# Editing a minibinder against a Caenorhabditis brenneri protein

The target was the Up-regulated in Daf-2 domain-containing protein of Caenorhabditis brenneri.

Target sequence, possibly one domain of the protein: MSDQPYQKAPSDLFVNERKAKVSLMNGSNILFMARVCYQYTGQTPQFSKFMVIAPGEWVTAFDPITYWTGVGTSGQIQWKIQGIRLEESHSDNDLTIKYNGKAYTHGGLMQTNGGAWMTHNLWAGDEGRWIELTLGQPNGRISSPVIGSEDWPFTDA

Starting minibinder: MSKAKSELNFSPEDLAKFLTAKTKRDKKKVLLKVLEEQSGGEAVEEIVVIFNEGVTFEFTEKFLQ

Here is the predicted structure of the unmutated complex.
Amino acid sequence: MSDQPYQKAPSDLFVNERKAKVSLMNGSNILFMARVCYQYTGQTPQFSKFMVIAPGEWVTAFDPITYWTGVGTSGQIQWKIQGIRLEESHSDNDLTIKYNGKAYTHGGLMQTNGGAWMTHNLWAGDEGRWIELTLGQPNGRISSPVIGSEDWPFTDA
Amino acid sequence: MSKAKSELNFSPEDLAKFLTAKTKRDKKKVLLKVLEEQSGGEAVEEIVVIFNEGVTFEFTEKFLQ
């Protein structure tokens, strides 16, 4: 041992609990009711509420999520985006959704990669920062400060 | 419109179950459960479900068939 405590990085010796914020933006030209699903290995999955998101708008999905880094951690961070298209109503329907004075039908469910969990890990440098998810066609996207952007197919379920 | 309406509230969990259900039958099961819990299963011709921020779901009796 070198007698230098600063040689022992906290992440190398200890499991570090970290928190980050998650946003969801609608990068499409269609109104969506959508949510983010989040899971760190070994923890109970978290599901945000479904939220209405207009084209070009964003919402907070989680504030915060929790993840861990450090020696011996083998956890992975997994994500899903789920979205329901809200399409303007044209005629009689047995279900109508009203929003901002307009009528919509319940469109098909869309999910990233057919509903499979998608891995995008976070690191120490992501702590306290925004993890930005975007729904769009043909892809959903995650952008995190440390490792950047990654695309996933976003298709009908 | 002169038909009877029930005003219900989806919990976040029930809304998620409704939206992600794969079939209309499964969506109907969620709606009927909420209807039974909140109104005792009374016959209605139209259901209005309030979700936050000005979103409502309007179901006709045909959806409940």

All structures and changes in binding described here were predicted by computation, not measured.

## Helix 1

The first variant changed the binder's phenylalanine 18 to tryptophan, in helix 1, where the original ring rested on the target's Leu95. It was predicted to bind much more weakly than the starting design, which remained the current lead. No reliable bound structure emerged, though the larger ring may have disturbed the packing around Leu95.

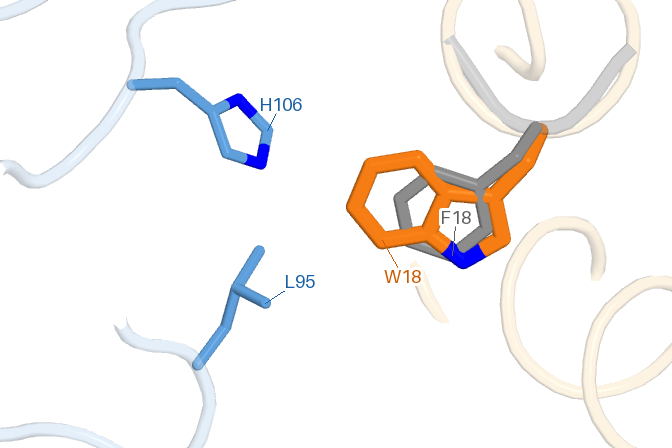
Phenylalanine 18 to tryptophan near the target's Leu95 and His106, with the old side chain gray, the new one orange and target residues blue. Throughout, dashed lines are the polar contacts of just the one model drawn; some don't hold up in repeat predictions, and the text doesn't count them.

The next variant changed phenylalanine 18 to histidine and leucine 19 to alanine. Beside the ring's contact with target Leu95, the leucine had lain against the target's Met33, Phe50 and Ile84. Much weaker binding was predicted, again without a dependable pose. Both edits reduced the nonpolar surface offered to a hydrophobic patch, a plausible shared cause.

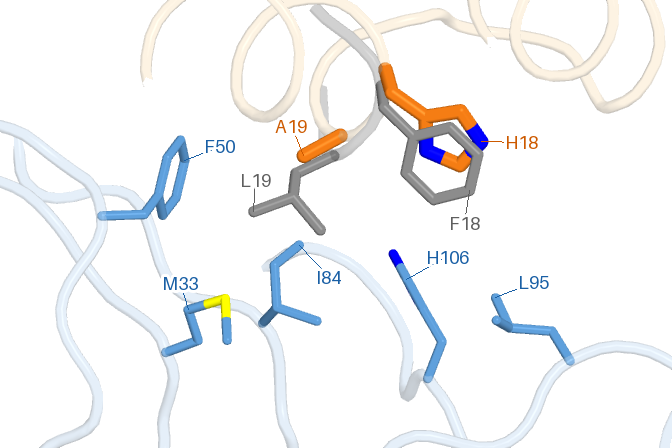
Leucine 19 to alanine and phenylalanine 18 to histidine, overlaid on the earlier pose near target Met33, Phe50, Ile84 and Leu95.

## Strand 3 and its surroundings

One variant changed phenylalanine 57 to tryptophan, glutamate 58 to asparagine and phenylalanine 59 to tyrosine in strand 3, plus phenylalanine 63 to asparagine in the following loop. All three rings had touched the target's Leu95, with Phe57 also reaching its Met33 and Ile97, and Phe63 its Asp94. Glu58 had made a backbone hydrogen bond to target Thr96 and a salt bridge to target Lys98. The variant was predicted to bind far more weakly, and its placement was uncertain. Added bulk, added polarity or the missing charge could each have contributed.

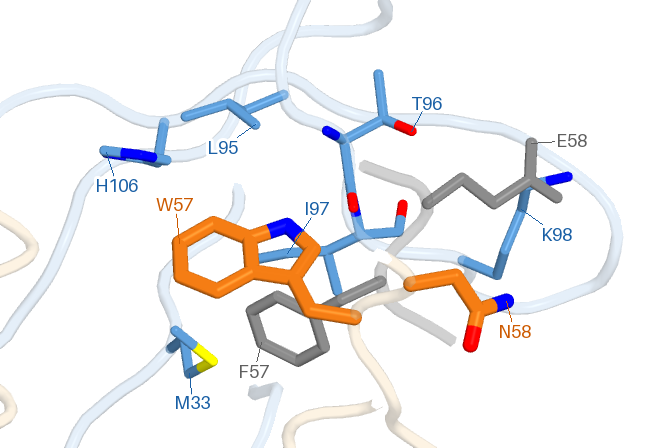
Phenylalanine 57 to tryptophan and glutamate 58 to asparagine beside the target's Met33 and Leu95 to Lys98.

Another changed proline 12 to aspartate, in helix 1, and phenylalanine 63 to histidine. The proline had leaned on the target's Lys49, and the phenylalanine on its Asp94 and Leu95. Predicted binding was weaker, with no trustworthy pose. Polar replacements may have served these packing roles less well.

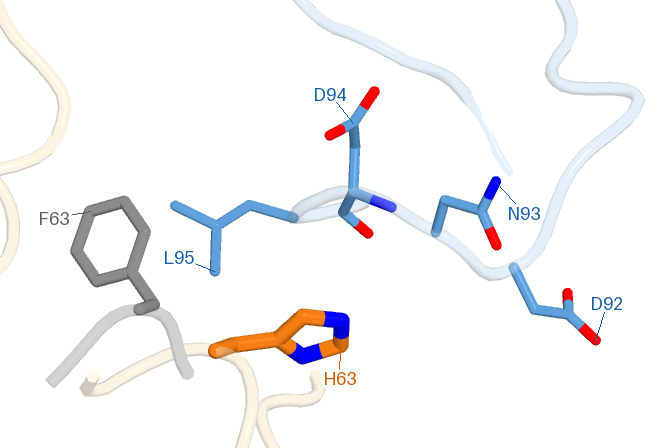
Phenylalanine 63 to histidine beside the target's Asp94 and Leu95.

Next came alanine 16 to tyrosine, in helix 1, with phenylalanine 57 to methionine. The alanine had touched the target's Phe50, and the phenylalanine its Met33, Leu95 and Ile97. This variant was predicted to bind more tightly and became the current lead. Tyr16 spread across the target's Arg35, Phe50 and Leu109, while Met57 kept the contact with target Ile97. The binder's Phe51 now reached target Met33 and its Val55 reached target Val52, although its Thr20 left target Phe50. The tyrosine's broad face and the methionine's flexibility may both have helped, but their effects were not separated.

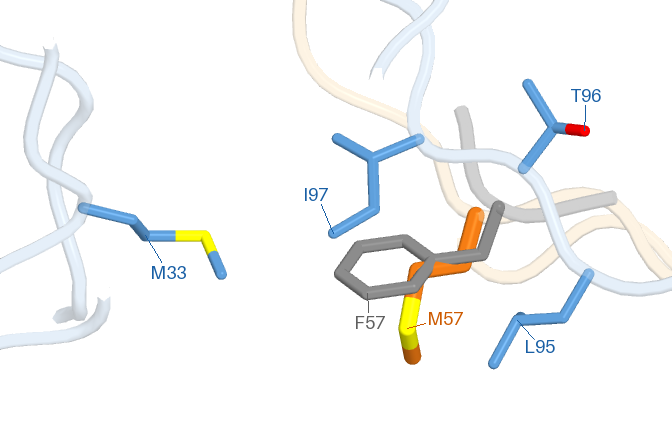
Phenylalanine 57 to methionine among the target's Met33, Leu95 and Ile97.

A single edit followed, glutamate 61 to alanine, at a loop position with no lasting target contact. The variant was predicted to bind more weakly than the current lead. The alanine made no steady contact either, so the contacts did not explain the result.

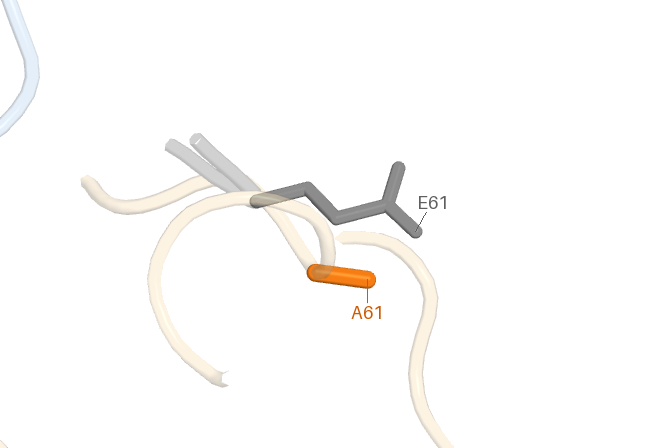
Glutamate 61 to alanine, with no target residue near enough to draw.

## The surface around the target's Met33, Phe50 and Leu95

The edit phenylalanine 51 to methionine replaced a strand 2 ring that lay on the target's Met33. Tighter binding was predicted, and the edit was carried into the current lead. The binder's new Met51 touched the same partner, suggesting that a flexible hydrophobic chain fitted this spot better than a rigid ring.

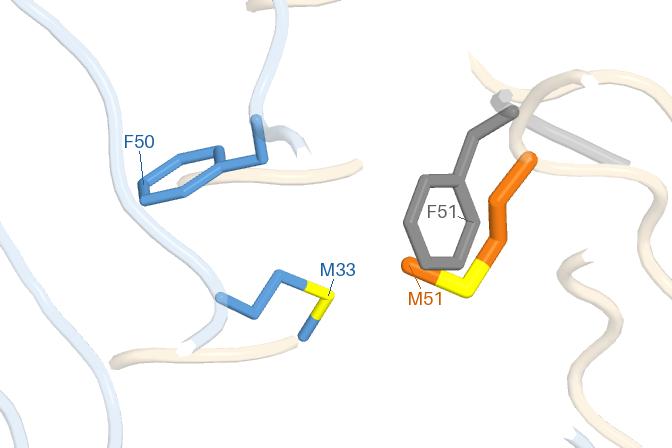
Phenylalanine 51 to methionine near the target's Met33 and Phe50.

The following variant combined lysine 22 to arginine, methionine 57 to phenylalanine, glutamate 58 to isoleucine and lysine 62 to tyrosine. Of the loop lysines, Lys22 had grazed the target's Ala157 and Lys62 had rested on its Asp94. Met57 had by now settled against target Leu95 and Ile97, and Glu58 still paired with target Thr96 and Lys98. The combination was predicted to bind more weakly. Phe57 regained target Met33, but Arg22 had no steady partner, Tyr62 only brushed target Asp94, and the binder's Tyr16 lost target Leu109. Ile58 kept the backbone bond and packing but could not form the salt bridge, one likely cost.

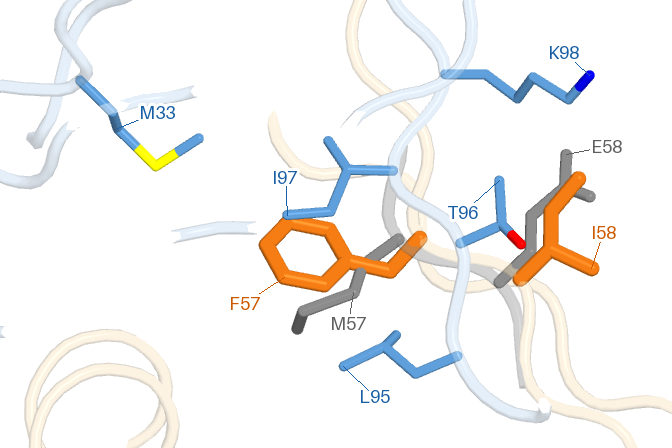
Glutamate 58 to isoleucine and methionine 57 to phenylalanine near target Met33, Ile97 and Lys98.

Lysine 22 to glutamate was then paired with phenylalanine 63 to leucine. The lysine had been at the fringe of target Ala157, and the ring against target Asp94 and Leu95. The pair was predicted to bind much more weakly. Glu22 found no stable partner, and Leu63 reached only target Asp94. The binder's Asn52 gained contacts with the target's Met51 and Val52, but its Glu58 lost the salt bridge and its Lys62 left target Asp94. The smaller leucine may have loosened this end of the interface, though the charge reversal could also have mattered.

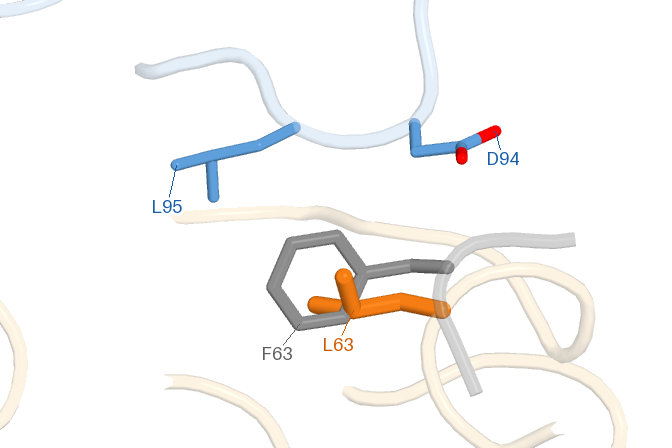
Phenylalanine 63 to leucine beside the target's Asp94 and Leu95.

## The helices and the strand pairing

A further variant changed leucine 15 to glutamine, lysine 22 to arginine, lysine 24 to phenylalanine and glycine 54 to alanine. Leu15 in helix 1 had touched the target's Phe50, and Lys24 in helix 2 had formed a salt bridge with its Asp94. The loop residues Lys22 and Gly54 had skimmed target Ala157 and target Lys98 to Asn100, respectively. Binding was predicted to be far weaker. Gln15 touched target Lys49 and hydrogen-bonded to the backbone of target Phe50, Phe24 met target Leu95, and Ala54 met target Tyr99. These gains apparently did not offset the loss, at target Asp94, of both the salt bridge and the backbone bond from the binder's Thr60.

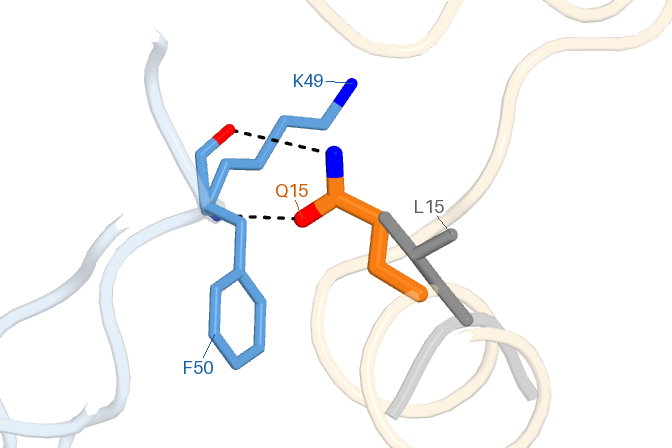
Leucine 15 to glutamine near the target's Lys49 and Phe50.

The next edits were leucine 15 to methionine, lysine 22 to histidine, methionine 57 to valine and phenylalanine 63 to histidine. The old residues had touched, in order, the target's Phe50, Ala157 (faintly), Leu95 with Ile97, and Asp94 with Leu95. The variant was predicted to bind more weakly. The binder shifted, with Met15 still on target Phe50, Val57 on target Ile97 alone, and His63 hydrogen-bonded to the backbone of target Thr96. The binder's Thr56 and Glu58 lost their backbone bonds to target Lys98 and Thr96, so disrupted strand pairing was a likely cause.

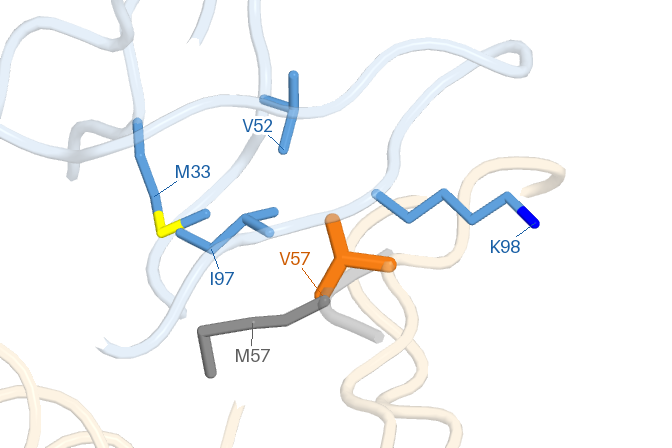
Methionine 57 to valine near target Met33, Val52 and Ile97, with the old binder overlaid on the new pose.

Another variant joined tyrosine 16 to phenylalanine, leucine 19 to isoleucine, lysine 22 to serine and glutamate 58 to phenylalanine. Tyr16 had covered the target's Arg35, Phe50 and Leu109, and Leu19 its Met33, Phe50, Ile84 and His106. Lys22 had grazed target Ala157, and Glu58 had paired with target Thr96 and Lys98. Much weaker binding was predicted. Phe16 lost target Arg35, Ile19 kept only target Ile84 and His106, and Phe58 gave up the salt bridge. The binder's Leu15 also displaced its Met51 as a contact for target Met33. Even the conservative helix edits seemed to alter the fit, though none was tested alone.

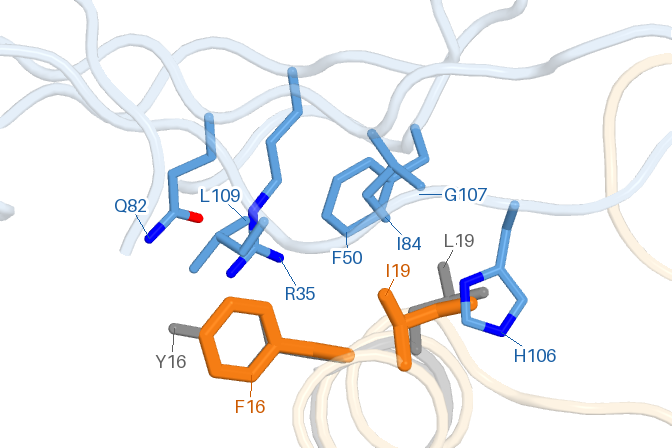
Leucine 19 to isoleucine and tyrosine 16 to phenylalanine near target Arg35, Phe50, Ile84 and His106.

Leucine 15 to phenylalanine was tried with glycine 54 to valine, threonine 56 to serine and threonine 60 to valine. Leu15 had rested on target Phe50 and Gly54 had skirted target Lys98 to Asn100, while the threonines made backbone bonds to target Lys98 and Asp94, respectively. The variant was predicted to bind far more weakly and could not be placed reliably. Serine and valine can still make backbone bonds, so crowding or a strained loop may have been responsible.

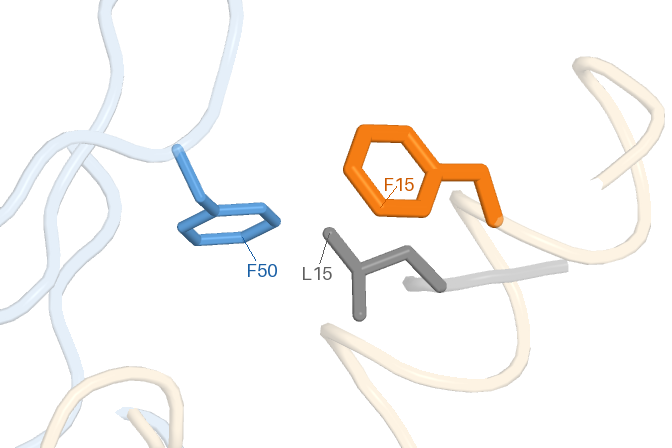
Leucine 15 to phenylalanine beside target Phe50, overlaid on the earlier pose.

The next variant changed tyrosine 16 to serine and leucine 19 to valine, shortening the side chains that together spanned the target's Met33, Arg35, Phe50, Ile84, His106 and Leu109. It was predicted to bind much more weakly. Ser16 merely brushed target Leu109, and Val19 touched only target Ile84 and Leu109. Neither reached target Phe50, suggesting that this patch needed longer side chains.

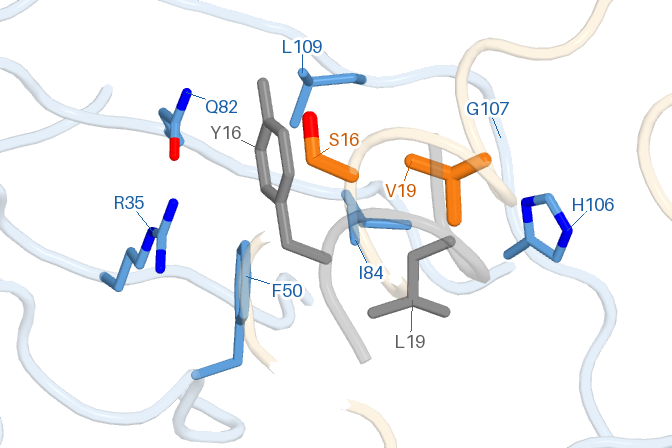
Leucine 19 to valine and tyrosine 16 to serine near target Arg35, Phe50, Ile84 and Leu109.

## The loops and neighboring contacts

One variant edited only loops, with alanine 43 to glycine, valine 44 to alanine, glutamate 61 to alanine and phenylalanine 63 to tyrosine. Only Phe63 had held steady contacts, with the target's Asp94 and Leu95. The variant was predicted to bind more tightly, and all four edits entered the current lead. Tyr63 kept both partners, while the other new residues made no lasting contact. The contacts did not explain the gain, and Ala61 alone had earlier been predicted to weaken binding, so no single edit could take the credit.

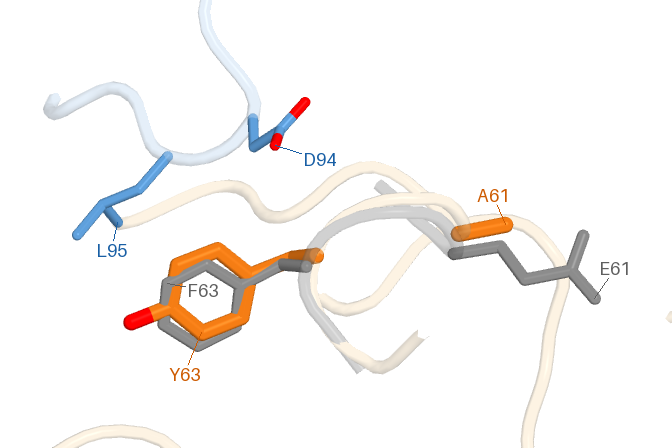
Phenylalanine 63 to tyrosine and glutamate 61 to alanine, shown with target Asp94 and Leu95.

Then came leucine 15 to methionine, tyrosine 16 to asparagine, asparagine 52 to serine and glycine 54 to tyrosine. Leu15 and Tyr16 had lain on target Phe50, with Tyr16 also on target Arg35. Asn52 in strand 2 had hydrogen-bonded to the backbone of target Phe50, and Gly54 had passed close to target Lys98 to Asn100. Far weaker binding was predicted, with no credible pose. Changing several partners of Phe50 at once may have undermined that patch.

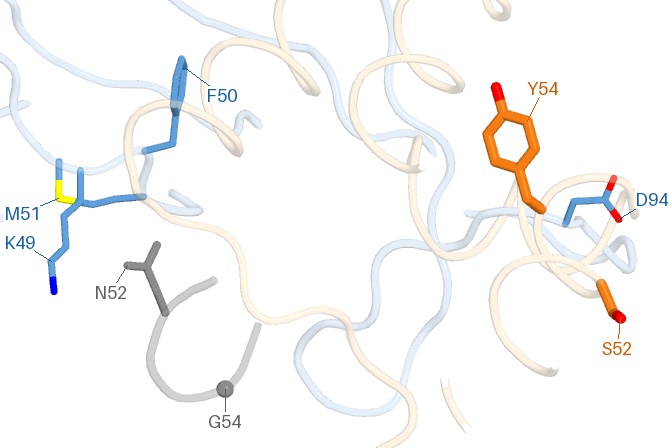
Glycine 54 to tyrosine and asparagine 52 to serine, overlaid on the earlier pose with target Lys49, Phe50 and Met51.

Tyrosine 16 to aspartate was combined with glutamate 58 to leucine, phenylalanine 59 to threonine and lysine 62 to leucine. The old residues had met, in order, the target's Arg35 with Phe50, Thr96 with Lys98, Leu95, and Asp94 (lightly). This variant was predicted to bind much more weakly, and its pose was unresolved. Removing aromatic packing together with a salt bridge was a plausible cause.

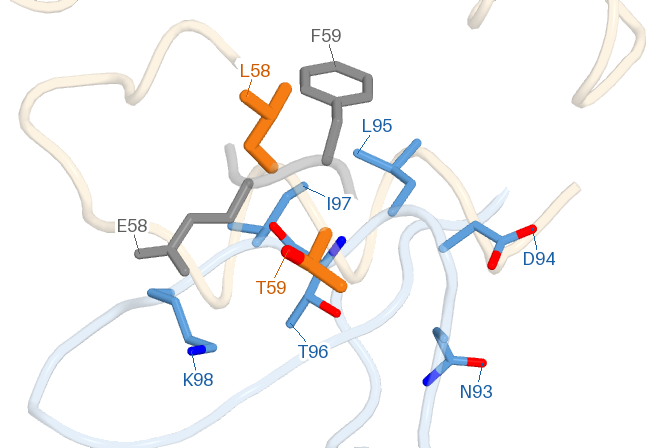
Glutamate 58 to leucine and phenylalanine 59 to threonine, overlaid on the earlier pose near target Leu95, Thr96 and Lys98.

The edit lysine 27 to arginine replaced a helix 2 residue that had hydrogen-bonded to the target's His106. Predicted binding was much weaker, and no reliable complex emerged. Since the charge was preserved, arginine's broader tip or different hydrogen-bond geometry may have been at fault.

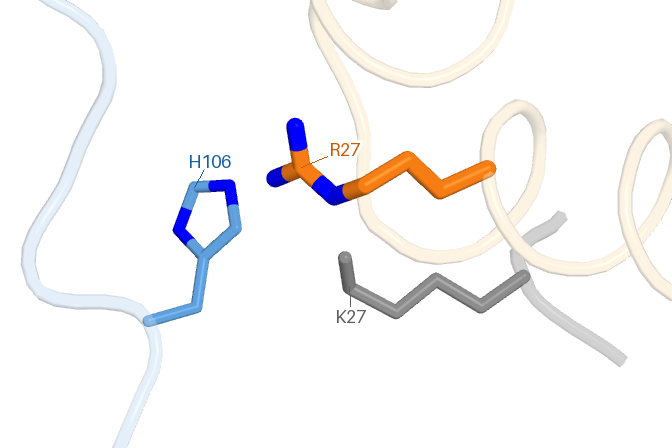
Lysine 27 to arginine beside the target's His106.

Another variant changed phenylalanine 18 to tryptophan, methionine 51 to asparagine, valine 55 to isoleucine and lysine 62 to arginine. These residues had touched, in order, the target's Leu95, Met33, Val52 with Tyr99, and Asp94 (lightly). It was predicted to bind far more weakly. Trp18 reached target Leu95 and His106, and Ile55 lay on target Met33, Phe50 and Val52, but Asn51 and Arg62 had no steady partners. The binder's Lys24 and Thr60 both lost their hold on target Asp94. The tryptophan, unfavorable on its own earlier, may have pushed that region apart.

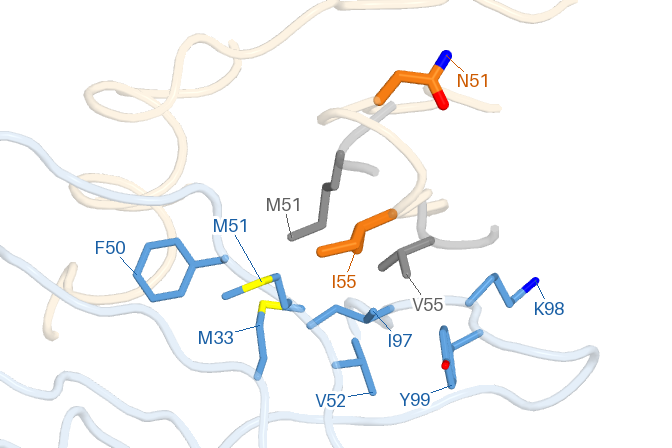
Valine 55 to isoleucine and methionine 51 to asparagine near target Met33, Phe50, Val52 and Tyr99.

## The resulting design

The best design carried Tyr16, Gly43, Ala44, Met51, Met57, Ala61 and Tyr63. It was predicted to bind much more tightly than the starting design, with a confidently modelled interface.

Final sequence: MSKAKSELNFSPEDLYKFLTAKTKRDKKKVLLKVLEEQSGGEGAEEIVVIMNEGVTMEFTAKYLQ

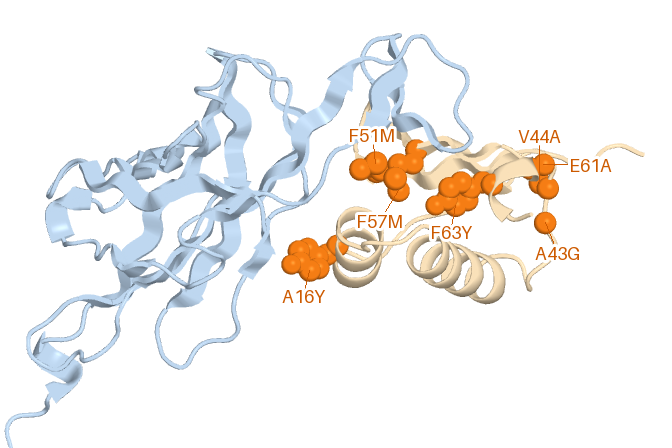
The final complex, with the target pale blue, the binder pale orange and side chains that differ from the start as orange spheres.

## What the target asks of a binder

The predictions favored a binder strand paired with the target through backbone bonds from Thr56, Glu58 and Thr60 to target Lys98, Thr96 and Asp94. Hydrophobic packing surrounded this pairing. The binder's Leu15, Tyr16 and Leu19 covered the patch around target Phe50, while its Phe18, Phe59 and Tyr63 gathered on target Leu95. Flexible methionines suited binder position 51, against target Met33, and apparently 57, against target Leu95 and Ile97.

The favored polar contacts ran from the binder's Glu58 to target Lys98, Lys24 to target Asp94, Lys27 to target His106, and Asn52 to the backbone of target Phe50.

The predictions argued most directly against tryptophan at binder position 18 and arginine at 27. With less certainty, because the edits came in groups, they also disfavored small or polar residues at 16 and 19, nonaromatic or more polar replacements such as leucine or histidine at 63, and loss of the charges at 24 and 58. New contacts elsewhere did not rescue predicted binding when the strand pairing was disrupted.